Nanobody substitutions against the quinol monooxygenase YgiN

The site on YgiN, from Pseudomonadota, posed a problem of mixed chemistry. Its largely helical surface carried several carboxylates, interspersed with arginines and a small hydrophobic patch. A binder had to accommodate both signs of charge at close spacing while covering the nonpolar side chains among them.

Target sequence: MILVTGSILARADCFDEVLRSCIEHVERSRQEPGCISHDVHVDCQNPMRLFFFEQWADEAALRTHFAVEGSKAFVKSLKGRIVETSGTKIYRTEEIAR

Starting nanobody: QVQLVESGGGLVQSGDSLRLSCTASGRTSSITFMGWYRQAPGKRRELVADILNERSTKYADSVKGRFTISRDNTKDTVYLQMNSLKPEDTAVYYCNARSVGERKDYWGKGTQVTVSS

The two are predicted to dock like this:
């Protein structure tokens, strides 16, 4: 299973536009083959920061996701509207049963 | 476990205004979007407008400039102000509440809006 995290710090004057774009990207991504989960969260320690948490079945599903037109359009839509990004962090993971 | 109660539909003449309202009850904290859809006879249900918050609204092209959506979060209520109504606006209007996190849509029973010439 592939775990993906990332955050963006939105400009205050664009926050609501960025938030809507993030939510729409999440909803679209959940429909893609191999998407197990895709969620976005407002950071309670900095309300202009949006944090993504994603689970993908395998690397192939994730590579396809990066290539989807909707994903490319989402990334392009952030230009000029964000202050910084953590970048995309990708982990090979296995859930440890308790 | 969201209930939606609509009001404000009716029969009006071309050029008139109407204001629809919809109040949500139940577990309303999970609601991401509220909005309005409409369905005319023989047509598919279509988005009229939705609202995330006061700075993030979306409208169908056919209603831009005539309709205004607003939301009062203290009352869990969404409004649709419909100005300059046309016969082609005739439809059943449905309130929608969407929980993106729960992947659930909630729907009102609909209210008829009829615009005569």
């Amino acid at each position: 299973m592939i775990l993906v995290t990332g955050s963006i710090l939105a400009r205050a004057d664009c926050f609501d536009e960025v938030l809507r774009s993030c939510i729409e990207h999440v909803e679209r991504s959940r429909q893609e083959p191999g998407c197990i989960s895709h969620d976005v969260h407002v950071d309670c320690q900095n309300p202009m920061r949006l944090f993504f948490f994603e689970q993908w079945a395998d690397e192939a599903a994730l590579r396809t996701h990066f290539a989807v037109e909707g994903s490319k359009a989402f990334v392009k839509s952030l230009k000029g509207r964000i202050v910084e990004t953590s970048g995309t962090k990708i982990y090979r993971t296995e859930e440890i049963a308790r | 476990q969201v209930q939606l109660v609509e009001s404000g539909g009716g029969l009006v003449q071309s050029g008139d205004s109407l204001r629809l309202s919809c109040t949500a009850s139940g577990r309303t904290s999970s609601i991401t979007f509220m909005g309005w859809y409409r369905q005319a006879p023989g047509k598919r249900r279509e988005l009229v407008a939705d609202i995330l918050n006061e700075r993030s609204t979306k409208y169908a092209d056919s209603v831009k400039g005539r309709f205004t959506i607003s939301r009062d979060n203290t009352k869990d209520t969404v409004y649709l102000q419909m100005n300059s109504l046309k016969p082609e606006d005739t439809a059943v209007y449905y309130c929608n509440a969407r929980s993106v996190g729960e992947r659930k849509d909630y729907w009102g029973k609909g209210t008829q809006v009829t615009v005569s010439s």

Every structure and effect reported here came from computational prediction, and none was measured. Residues were numbered sequentially along each chain, without an antibody numbering scheme.

In the starting model, binder F33 in CDR1 lay against target R20 and I23. CDR2 met target D16, L19, R20 and I23, while CDR3 reached I23, E27 and R30. Each design was made from, and compared with, the best one so far, called the working design.

1. The paired F33P and S56Y substitutions sharply reduced predicted affinity for the target. Binder F33 had rested on target R20 and I23, while S56 in CDR2 had touched target D16 and hydrogen-bonded to R20. The variant could not be placed reliably. Loss of the aromatic ring or crowding at the serine's position could have been responsible, and neither substitution was kept.

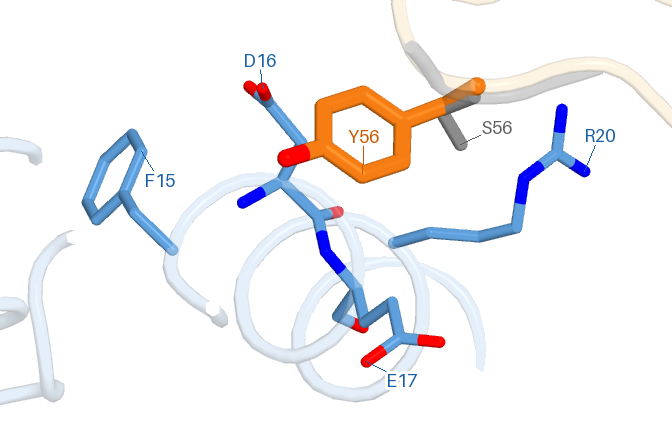
S56Y overlaid on the earlier pose near target F15, D16, E17 and R20, with the old side chain gray, the new one orange and target residues blue. Dashes in these pictures mark polar contacts in a single prediction; a bond that most other predictions lack is treated as absent in the text.

2. Computationally, the binder carrying R98Q bound far less favorably than the working design. Binder R98 in CDR3 had formed a salt bridge with target E27, and with glutamine no dependable binding mode emerged. Glutamine can donate hydrogen bonds but has no charge, which suggested that the ion pair mattered. R98 stayed.

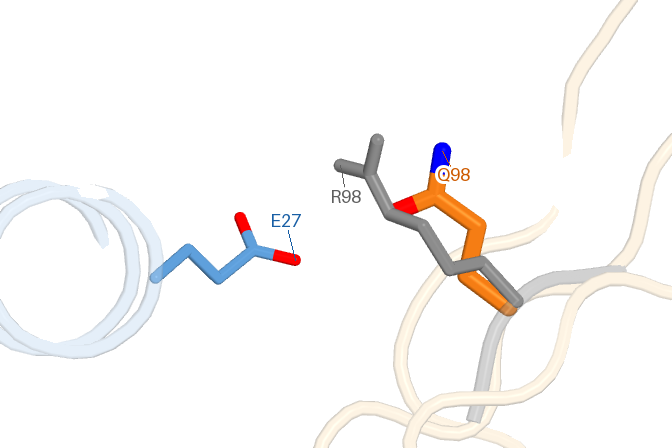
R98Q overlaid on the earlier pose, beside target E27.

3. The E54K variant's predicted affinity rose above that of the working design. Binder E54 in CDR2 had made no consistent contact, and the lysine only grazed target D16. Nearby, binder L52 and N53 gained packing against target D16, and binder S56 against target E17. Reversing the charge may have let the loop settle closer to this acidic patch. E54K was carried forward.

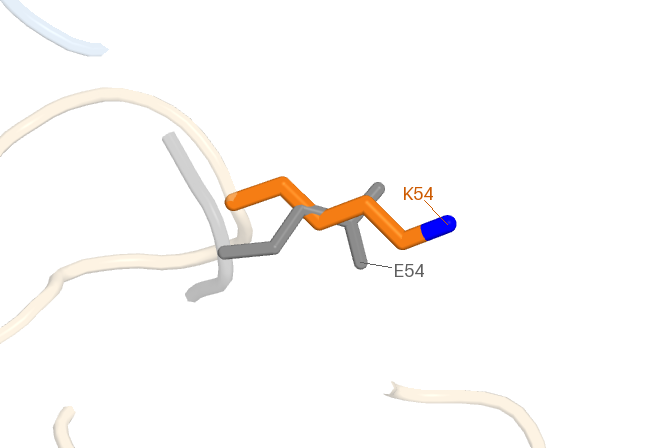
E54K, with no target residue near enough to be drawn.

4. For the variant with K58R and D105N, modelled affinity fell relative to the working design. At binder position 58, arginine preserved the lysine's salt bridge to target E24 but also pressed against the like-charged target R20. Binder position 105 had no lasting contact in either form. Binder L52 and N53 lost contacts with target D16, although L52 gained target I23 and binder V100 gained target E27 and R30. Repulsion was a plausible cause, but the substitutions were not separated, and both were dropped.

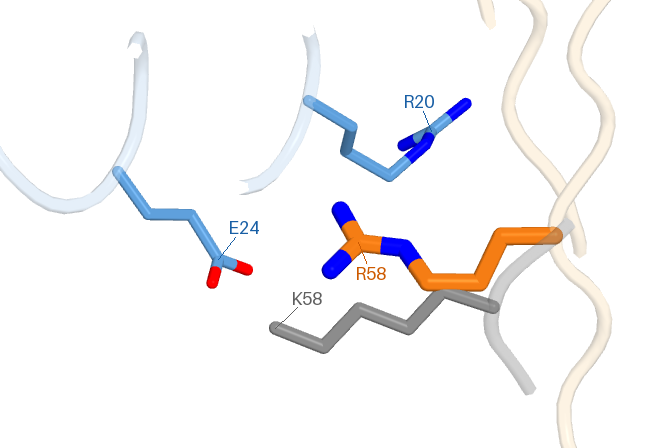
K58R with target R20 and E24.

5. Together, the S56D and K58E substitutions greatly reduced predicted affinity. Binder S56 had hydrogen-bonded to target E17 and R20, and binder K58 had paired with target E24. The model found no convincing arrangement for the variant. One new carboxylate would have faced target D16 and E17 and the other E24, so either could have been repelled. The working design was unchanged.

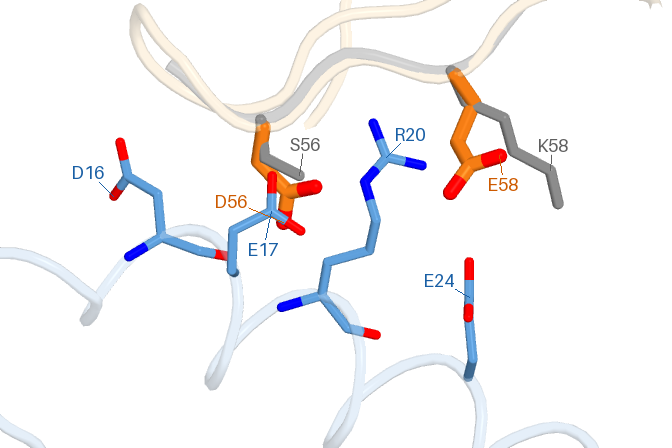
S56D and K58E superimposed on the earlier pose, with target D16, E17, R20 and E24.

6. In the computation, the binder carrying F33W bound much less favorably than the working design. The phenylalanine had fitted against target R20 and I23, whereas tryptophan left the binder's placement uncertain. The side chain was still aromatic, so the larger indole was perhaps too bulky for the space beside the helix. F33 was retained.

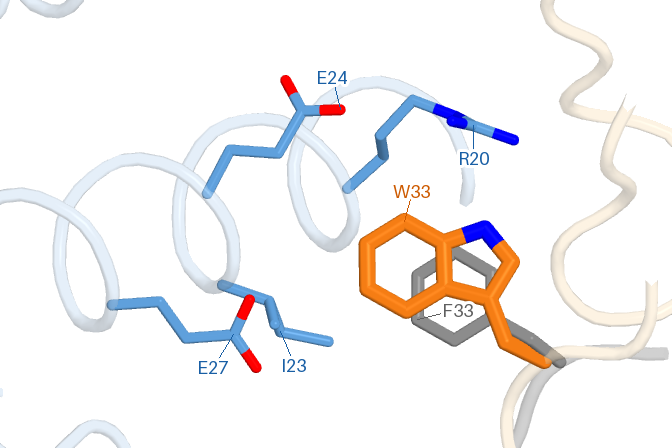
F33W among target R20, I23, E24 and E27.

7. The R103K variant's expected affinity sank far below that of the working design. Binder R103 in CDR3 had lain against target R30, despite their like charges, and formed a salt bridge with target D39. No trustworthy pose was obtained with lysine. Charge alone appeared insufficient, possibly because a flat guanidinium group can stack on another arginine while engaging a carboxylate. The arginine was kept.

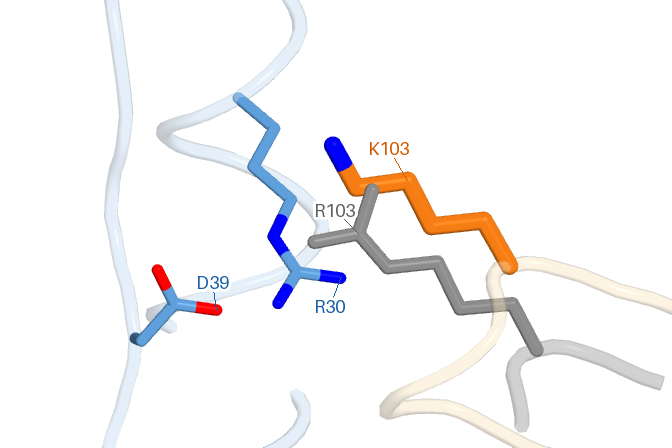
R103K with target R30 and D39.

8. For the N53R variant, predicted affinity rose relative to the working design. Binder N53 had touched and hydrogen-bonded to target D16. Arginine made a salt bridge to that residue and also reached target F15. The backbone of binder K54 gained a hydrogen bond to target D16, while binder K58 lost its salt bridge to target E24. A long cationic side chain seemed to suit this pairing of an acid and an aromatic ring. N53R joined the working design.

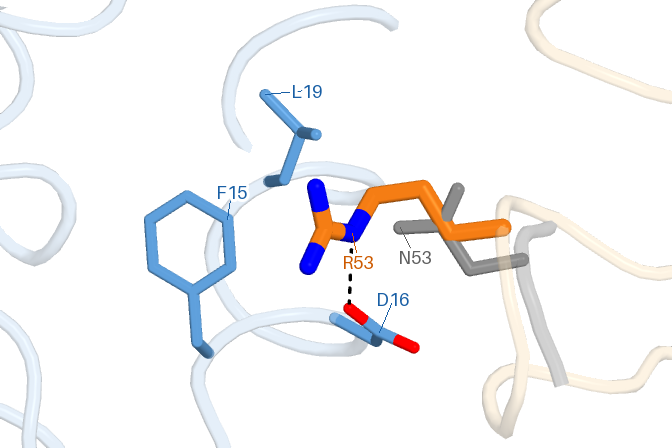
N53R with target F15, D16 and L19.

9. The L52N substitution strongly reduced computed affinity. Binder L52 had nestled against target D16, L19 and R20, and the asparagine variant had no well-defined position on the target. A shorter, polar amide was probably a poor partner for target L19 and the aliphatic part of R20. Leucine remained.

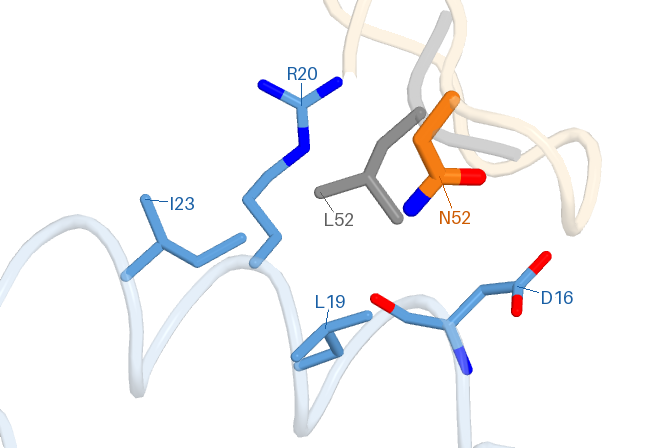
L52N laid onto the earlier pose, with target D16, L19, R20 and I23.

10. Computationally, the binder carrying F33Y and G101A bound more favorably than the working design. Tyrosine lay against target I23 just as phenylalanine had, and binder position 101 in CDR3 made no persistent contact before or after. The only addition was a hydrogen bond from binder R55 to the backbone of target A12. The contacts did not reveal which substitution helped, and both were carried forward.

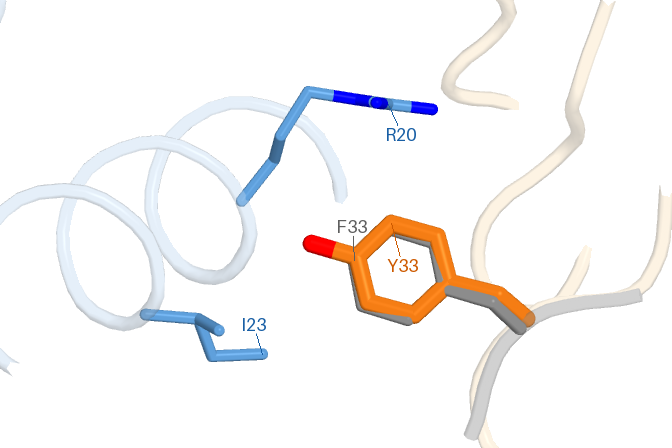
F33Y with target R20 and I23.

11. The S56N variant's predicted affinity dropped far below that of the working design. Asparagine kept the serine's hydrogen bonds to target R20 but lost the one to E17. Both it and binder Y33 gained packing on target R20. However, binder K54 and R55 lost their backbone hydrogen bonds to target D16, and R55 also released target A12. The larger side chain may have displaced the loop, and S56 was retained.

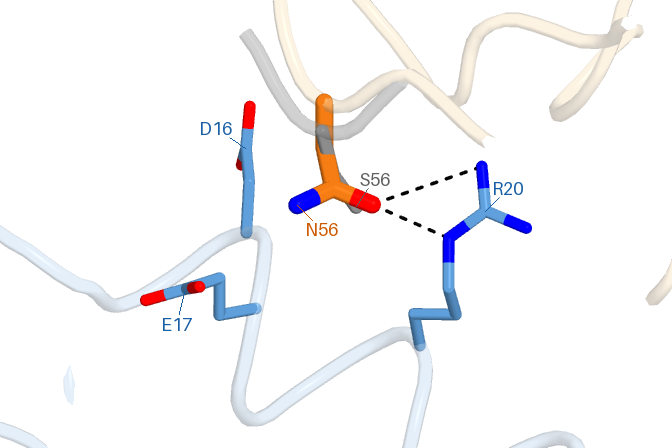
S56N with target D16, E17 and R20.

12. For the K58Y variant, computed affinity fell relative to the working design. Binder K58 by then only brushed target R20 and E24, and tyrosine kept just the marginal contact with R20. Binder R55 gained packing on target D16 but lost its hydrogen bond to A12. The lysine's charge may have been useful near target E24 even without a salt bridge. K58 stayed.

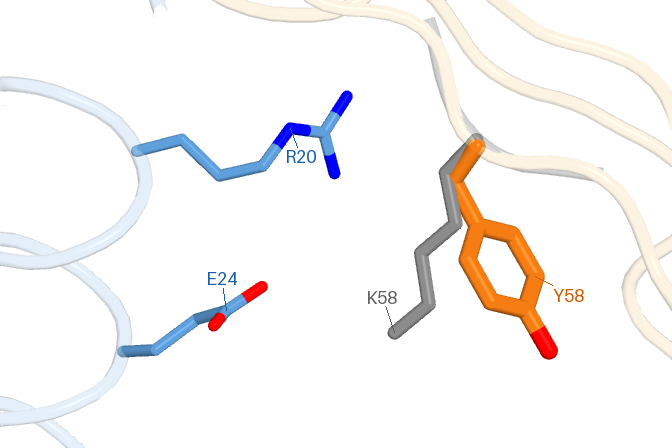
K58Y with target R20 and E24.

13. The D50E substitution reduced predicted affinity for the target. Both acids at this CDR2 position formed a salt bridge with target R20, and no other contact changed, so the contacts left the decline unexplained. The extra methylene might have made the pairing geometry less comfortable. Aspartate was kept.

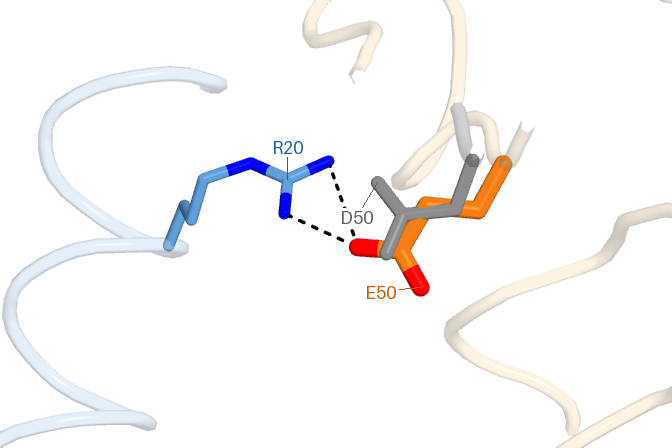
D50E with target R20.

14. As modelled, the binder carrying D50E and R98H bound far less favorably than the working design. Binder E50 again paired with target R20, but H98 offered target E27 a hydrogen bond in place of the salt bridge. Binder L52, R55 and S56 lost contacts with target D16, A12 and E17, respectively, while L52 gained target I23 and binder V100 gained target E27 and R30. The decline exceeded that of D50E alone, pointing to an added cost from the shorter, mostly neutral histidine. Neither substitution was adopted.

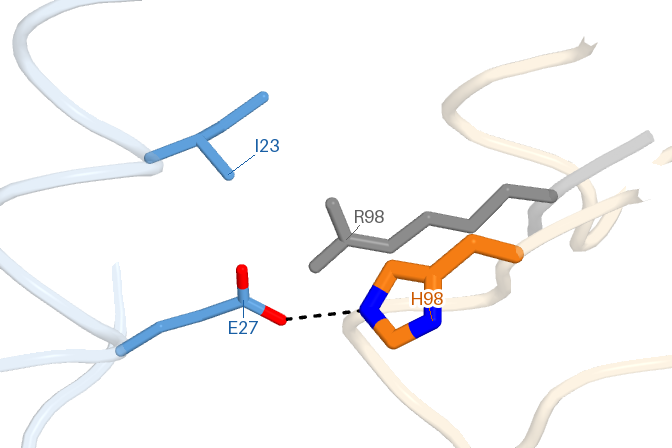
R98H with target I23 and E27.

15. The L52M variant's expected affinity sank below that of the working design. Methionine touched target D16, L19 and R20, as leucine had. Binder Y33 gained contact with target R20, and binder R55 lost its hydrogen bond to target A12. The flexible, unbranched chain may have seated the loop less precisely, and leucine was retained.

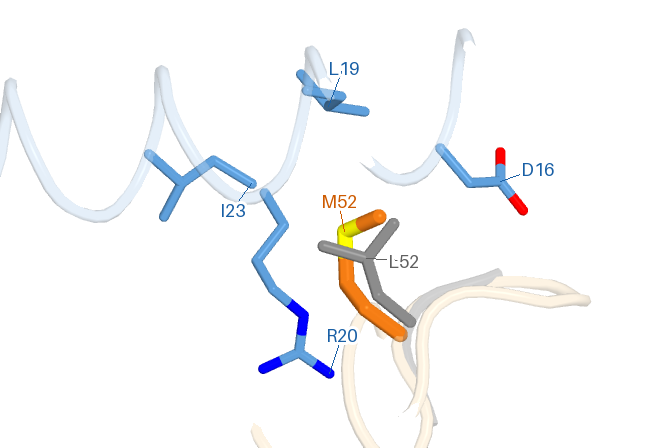
L52M with target D16, L19, R20 and I23.

16. For the R53W variant, predicted affinity fell steeply relative to the working design. Binder R53 had combined contact with target F15 and a salt bridge to D16, whereas tryptophan gave no reliable complex. An indole could in principle have met F15, but its bulk and lack of charge probably suited D16 poorly. R53 stayed.

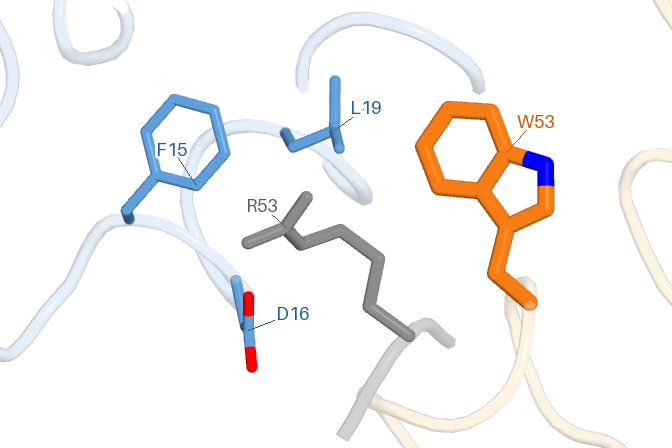
R53W superimposed on the earlier pose, with target F15, D16 and L19.

The best design overall was design 10, which carried F33Y, N53R, E54K and G101A. Its interface was confidently modelled, and its predicted binding was far better than that of the starting nanobody.

Final sequence: QVQLVESGGGLVQSGDSLRLSCTASGRTSSITYMGWYRQAPGKRRELVADILRKRSTKYADSVKGRFTISRDNTKDTVYLQMNSLKPEDTAVYYCNARSVAERKDYWGKGTQVTVSS

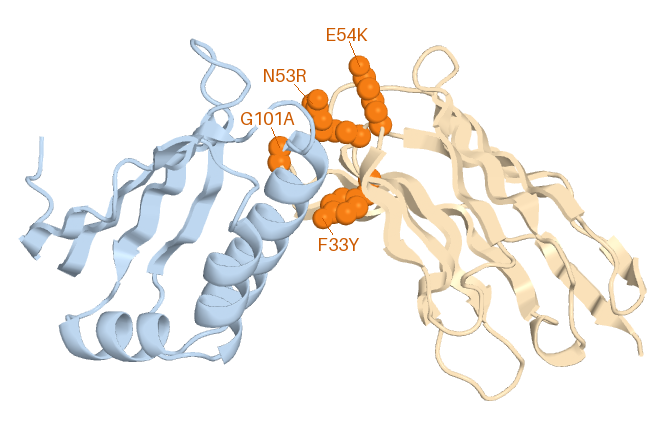
The whole final complex, with the target pale blue, the binder pale orange and the side chains that differ from the start shown as orange spheres.

The predictions favored a binder that presented a positively charged CDR2 tip to target D16 and E17. Arginine at binder position 53 supplied a salt bridge and contact with target F15, and lysine was preferred to glutamate at 54. Around target R20, they favored a close fit from the binder: a short acid at 50, a branched hydrophobic leucine at 52 and a small hydrogen-bonding serine at 56. Target I23 was covered by binder V100 and a single aromatic ring at 33. In CDR3, arginine was preferred at both 98 and 103, facing target E27 and D39, respectively.

The predictions disfavored tryptophan at binder positions 33 and 53, asparagine or methionine at 52, larger side chains at 50 and 56, and loss of positive charge at 58 or 98. Even D50E and R103K, which preserved charge, lowered predicted affinity, so this site appeared to select for side-chain length and shape as well as charge.